# Design review: a minibinder against a monosaccharide-transporting ATPase

## The starting interface

The target is a monosaccharide-transporting ATPase, or one domain of it: MTSEHTLAVRDLTVHYGAVPAVTGVSMEVKGGSIVSLIGANGAGKSTLIKAITGLVKVRSGEVTLGGKPLTNRAPNVILDHGIALVPEGRRLFGGMTVRENLEMGAYRIRDAARQAELLDTCLRYFPDLKAKLASDASSLSGGQQQMVAVARALMSAPSVLLLDEPTIGLAPAFVNVISAVVRDVNRQGVTVLLVEQNAEVALRVSHHAYVLESGRVVKHGPSDVFLHDPDIKKAYLGL

The starting design is a 67-residue minibinder: MLTKKELKDLIESIEVEDFGDILLLVAALVVFYRQFGDEESKKIIEKISKKYKDNEDFQYLLKKFMR

Every structure and binding effect described here is a computational prediction, not a measurement.

The binder sits on the target mainly through helices 2 and 4. Helix 2 lays Leu23, Leu24, Val26, Ala27, Val30 and Val31 across a nonpolar patch formed by target Phe93, Gly95, Met96 and Met104, while its Arg34 makes a salt bridge with target Glu100. Helix 4 shares this patch and extends to target Tyr107, Arg110 and Gln115. Each variant edits the parent sequence, meaning the best binder so far.

## The nonpolar patch and its borders

The first variant is L23M+F65D. Binder Leu23 rests on target Phe93 and Met104, and Phe65 on target Met96, Glu100, Glu103 and Met104. With these edits introduced, predicted affinity falls sharply, and the parent sequence stays. No reliable bound arrangement emerges. Replacing a ring with a carboxylate beside two glutamates probably costs packing and adds repulsion, though this variant cannot separate the edits.

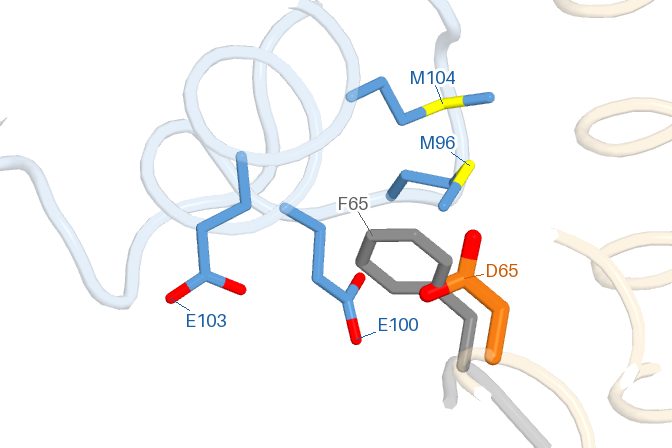
F65D is shown with target Met96, Glu100, Glu103 and Met104, with the old side chain gray, the new one orange and target residues blue. These views use one predicted model apiece and draw its polar contacts as dashes; the text counts only contacts that most of the models share.

E56D shortens a helix 4 glutamate that only grazes target Arg110. The variant is classed as about neutral for predicted affinity and is not kept. Aspartate grazes the same arginine, so keeping the charge at such a marginal contact probably changes little.

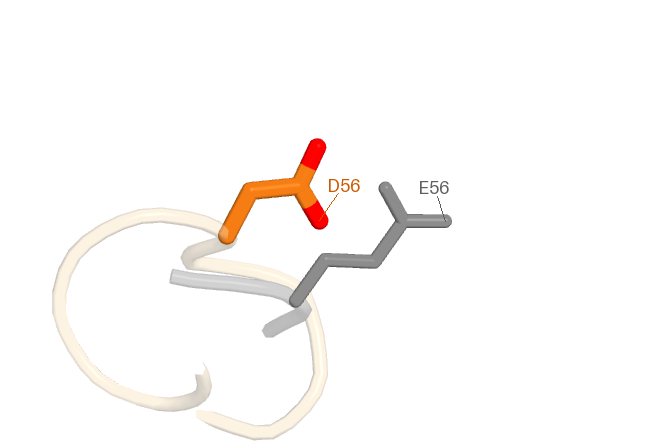
E56D is shown with no target residue close enough to be drawn.

A27L+V31F+K64R alters binder Ala27, which lies against target Phe93, Val31, which covers target Gly95, and Lys64, which hydrogen-bonds to target Gln115. Relative to the parent sequence, modelled binding deteriorates greatly, and the edits are dropped. The binder has no dependable placement. Bulkier side chains on a closely fitting face of helix 2 may hold it off the target, but no single edit can be blamed.

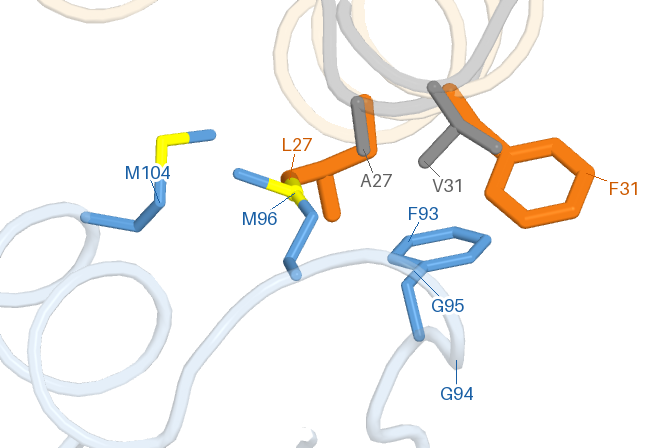
A27L and V31F appear with target Phe93, Gly94, Gly95, Met96 and Met104.

D18S+D57H replaces binder Asp18, a loop residue against target Pro75, and Asp57, which forms a salt bridge with target Arg110. Through these edits the binder loses two negative charges, and its expected affinity holds roughly steady, leaving the parent sequence in place. Ser18 meets target Leu55, while His57 hydrogen-bonds to target Asp80 and leans on target Tyr107 and Arg108. Binder Leu61 also reaches target Met104. These contacts may offset the lost salt bridge.

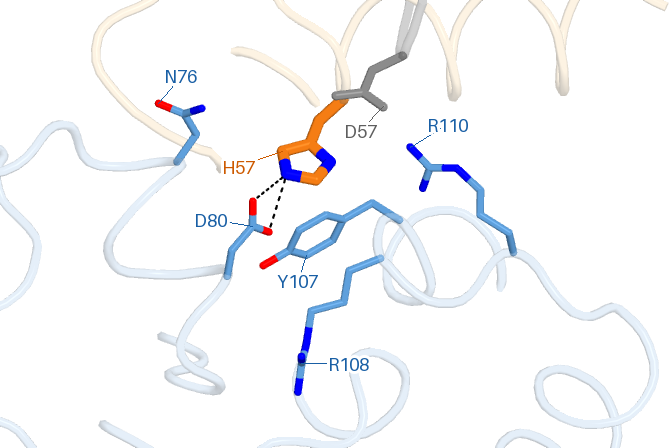
D57H appears with target Asn76, Asp80, Tyr107, Arg108 and Arg110.

V26G+Y60Q changes binder Val26, which touches target Met104, and Tyr60, which lies along target Arg110. With this pair introduced, computed affinity drops steeply, and neither edit is kept. No convincing complex is predicted. Glycine removes nonpolar surface and tends to destabilize helices, while glutamine lacks a ring to lay against arginine; either could contribute.

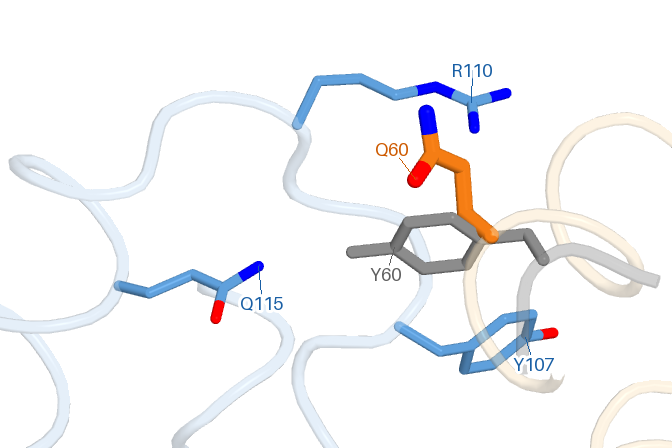
Y60Q is shown with target Tyr107, Arg110 and Gln115.

## The start of helix 2 and the face of helix 4

F19P replaces a phenylalanine at the start of binder helix 2 that rests on target Tyr107. The variant is classed as affinity-enhancing in the prediction and becomes the parent sequence. Pro19 settles against target Pro75, Asn76 and Leu79, and binder Asp57 gains packing with target Tyr107 and Arg108. Proline suits the first turn of a helix, where its missing amide hydrogen costs little, and its compact ring may allow a closer fit.

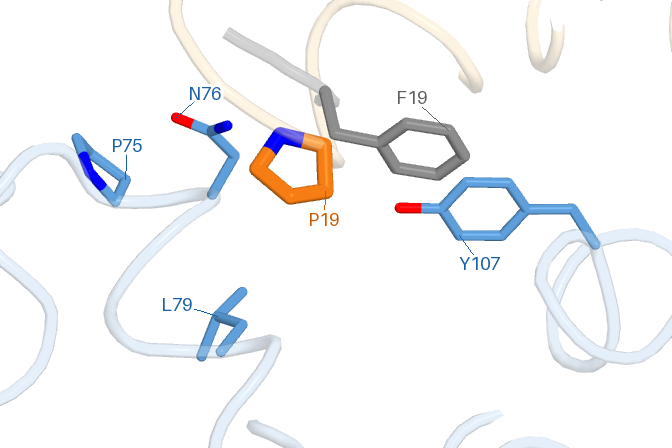
F19P is shown with target Pro75, Asn76, Leu79 and Tyr107.

F65I exchanges the binder ring that spans target Met96, Glu100, Glu103 and Met104. Against the parent sequence, predicted binding weakens, so Phe65 stays. Isoleucine reaches only target Glu100 and Met104. Binder Leu61 and Lys64 gain contacts, while Asp57 loses its packing with target Arg108. Position 65 seems to need breadth as well as nonpolar character.

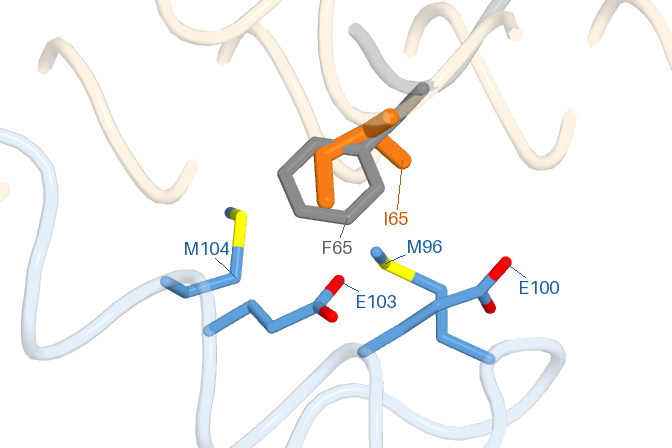
F65I appears with target Met96, Glu100, Glu103 and Met104.

E17N+L23M+D57N spans the loop and both contacting helices. Binder Glu17 brushes target Pro75, and Leu23 now touches target Phe93, Met104 and Tyr107. Binder Asp57 lies against target Tyr107 and Arg108, with salt bridges to Arg108 and Arg110. The binder modified through these edits rises in predicted affinity, and all three carry forward.

Asn17 makes a backbone-to-backbone hydrogen bond with target Asn76, and Met23 retains target Phe93 and Met104. Asn57 keeps target Tyr107 and hydrogen-bonds to Arg110. Binder Pro19 trades target Pro75 for Tyr107, and binder Leu61 gains target Met104. The whole interface may seat better, but the credit cannot be divided.

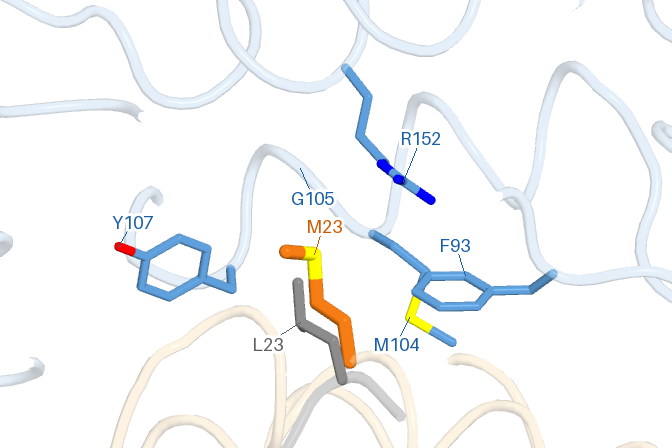
L23M is shown with target Phe93, Met104, Gly105, Tyr107 and Arg152.

## The helix faces and the adjoining loop

L24F+V31L+E56R changes binder Leu24 on target Phe93, Val31 on target Gly95, and Glu56, which now has a backbone hydrogen bond with target Arg110. With these edits in place, expected affinity falls, and they are discarded. Phe24 still meets target Phe93 and Leu31 adds target Met96, but Arg56 only skims target Arg110. Repulsion between the arginines or crowding along helix 2 could outweigh the added contact.

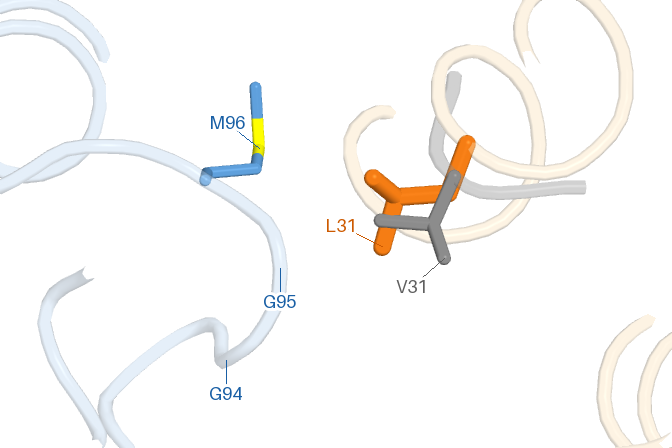
V31L appears with target Gly94, Gly95 and Met96.

L24W+L61V enlarges the binder leucine beside target Phe93 and shortens the one against target Met104 and Tyr107. The prediction classes this variant as strongly affinity-reducing, and the parent sequence stands. Trp24 adds target Arg91 and Val61 keeps both partners, so the contacts do not explain the loss. Tryptophan's bulk and valine's poorer helix propensity are both possible causes.

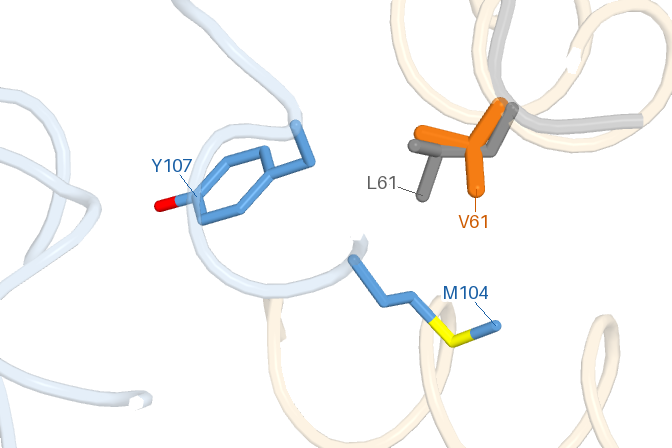
L61V is shown with target Met104 and Tyr107.

D18N+V26M edits binder Asp18, now only loosely near target Leu55, Pro75, Asn76 and Leu79, and Val26, which sits on target Met104. Relative to the parent sequence, computed binding deteriorates, and the pair is set aside. Asn18 meets target Pro75 and makes a backbone hydrogen bond with Asn76, while Met26 stays on target Met104. These contacts leave the decline unexplained, although methionine may fit the space less well than valine.

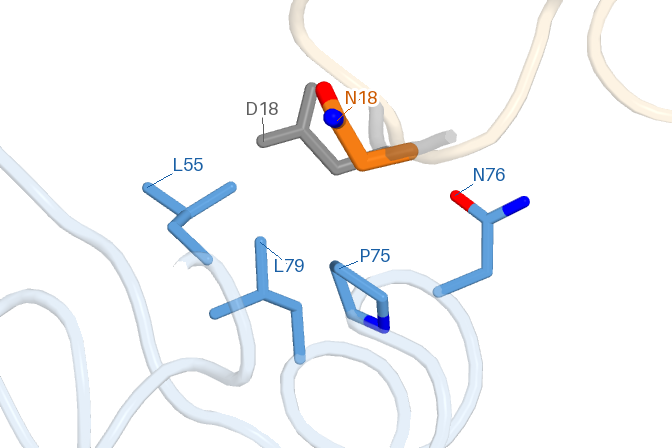
D18N appears with target Leu55, Pro75, Asn76 and Leu79.

N17K+L24E+L61I alters binder Asn17, backbone-bonded to target Asn76, Leu24 on target Phe93, and Leu61 on target Met104 and Tyr107. Modified in this way, the binder holds about steady in predicted affinity, and the edits are not adopted. Lys17 loses the hydrogen bond, Glu24 and Ile61 keep their predecessors' partners, and binder Met23 gains target Arg152. Small gains and losses may cancel.

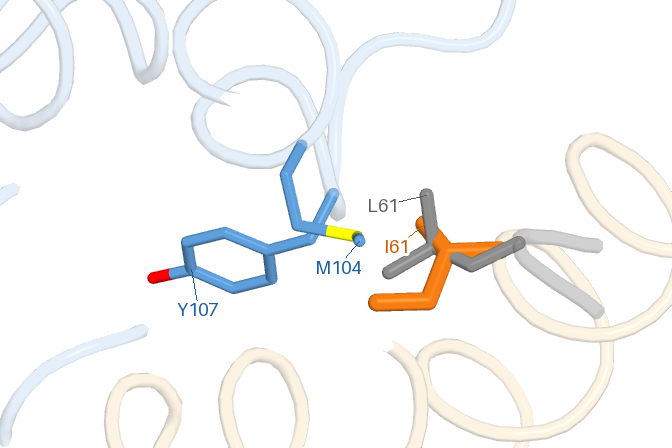
L61I is shown with target Met104 and Tyr107.

P19F+E56Q replaces binder Pro19, which lies against target Leu79 and Tyr107, and Glu56, with its backbone hydrogen bond to target Arg110. With both introduced, modelled affinity falls a long way, and the parent sequence is retained. Phe19 touches only target Tyr107, and Gln56 scarcely reaches target Arg110. Since F19P helps on its own, losing proline is the likely main cause, though Gln56 may contribute.

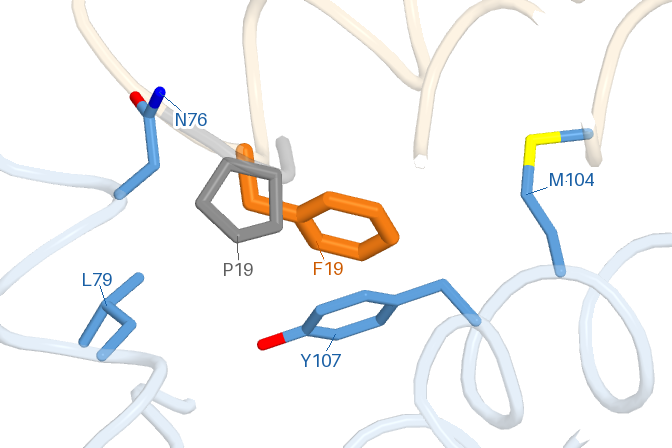
P19F appears with target Asn76, Leu79, Met104 and Tyr107.

## Around target Arg91, Phe93 and Arg110

L24E+Y60F changes binder Leu24, on target Phe93, and Tyr60, which rests on target Arg110 and hydrogen-bonds to Gln115. This variant is predicted to be affinity-enhancing and becomes the parent sequence. Glu24 keeps target Phe93 and forms a salt bridge with target Arg91, as does binder Asp21. Phe60 gives up the hydrogen bond and lies against target Tyr107 and Arg110. Glutamate plausibly suits this border because its methylene groups can touch the ring while its carboxylate reaches the arginine. The earlier, neutral variant containing L24E lacks this bridge, so any benefit may depend on context.

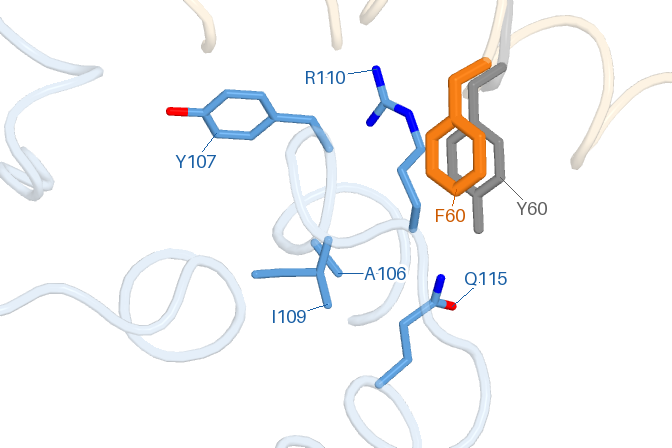
Y60F is shown with target Ala106, Tyr107, Ile109, Arg110 and Gln115.

L7Y+I22Q+F60Y edits binder Leu7 and Ile22, neither in lasting contact with the target, and Phe60, against target Tyr107 and Arg110. Compared with the parent sequence, expected binding is essentially unchanged, and nothing carries forward. Tyr7 stays off the interface, Gln22 grazes target Tyr107, and Tyr60 trades Tyr107 packing for the hydrogen bond to target Gln115. Either ring appears acceptable at position 60, which suggests, without isolating it, that Glu24 drives the preceding gain.

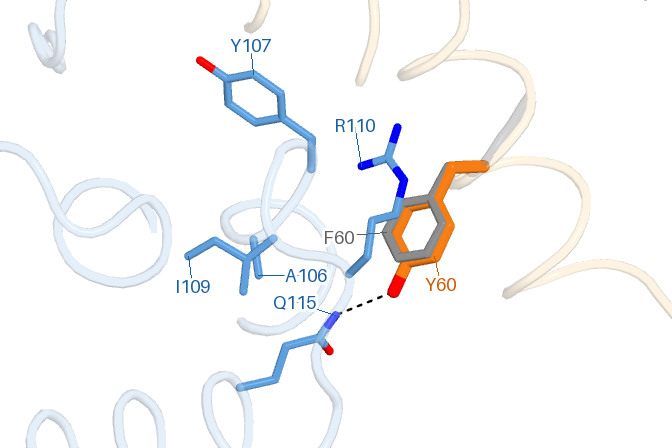
F60Y appears with target Ala106, Tyr107, Ile109, Arg110 and Gln115.

E24Y+A27L replaces two binder residues that touch target Phe93, with Glu24 also bridging to target Arg91. Through these edits the binder gains bulk, and its predicted affinity falls sharply, so both are rejected. The complex cannot be modelled with confidence. Tyrosine cannot form the salt bridge, and both variants containing A27L lose a defined placement, hinting at little room around Ala27, although that edit is never tested alone.

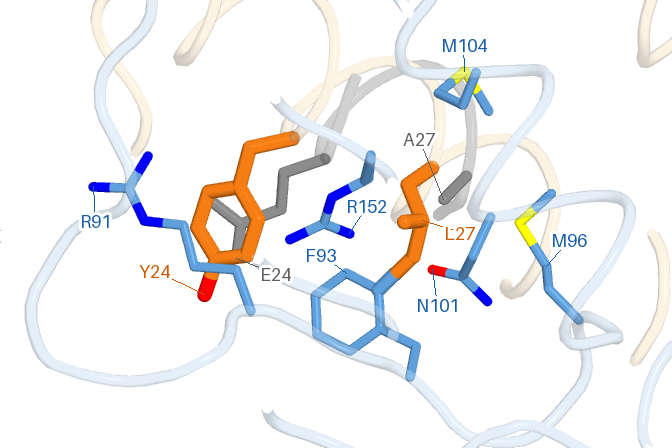
A27L and E24Y appear with target Arg91, Phe93, Met96, Asn101, Met104 and Arg152.

## The whole interface

The best design carries E17N+F19P+L23M+L24E+D57N+Y60F: MLTKKELKDLIESIEVNDPGDIMELVAALVVFYRQFGDEESKKIIEKISKKYKDNENFQFLLKKFMR

It is predicted to bind far better than the starting design, with a confidently modelled interface.

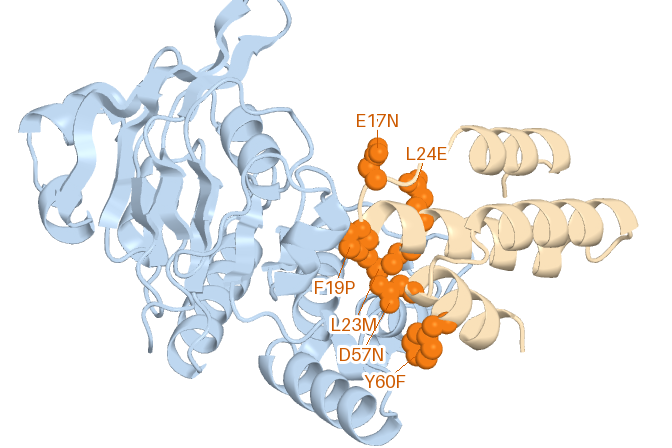
The final complex shows the target in pale blue and the binder in pale orange, with side chains that differ from the start as orange spheres.

The predictions favor a closely fitted nonpolar center. Binder Met23, Val26, Ala27, Val30 and Val31 cover target Phe93, Gly95, Met96 and Met104. Helix 4 completes the cover with a broad aromatic ring at 65 and leucine, or perhaps isoleucine, at 61. Proline at binder position 19, beside target Leu79 and Tyr107, is the only gain established by a single edit.

Around that center, the predictions favor complementary polar groups: acids at binder positions 21 and 24 for target Arg91, Arg34 for target Glu100, Asn57 for target Arg110, and Lys64 for target Gln115. Binder position 60 takes phenylalanine or tyrosine against target Arg110, while the role of loop positions 17 and 18 is less clear.

The predictions argue most directly against phenylalanine at binder position 19 and a smaller side chain at 65. On the weaker evidence of combined edits, they also disfavor an acid at 65, aromatics at 24, glycine or methionine at 26, extra bulk at 27 and 31, arginine at 56, glutamine at 60 and valine at 61.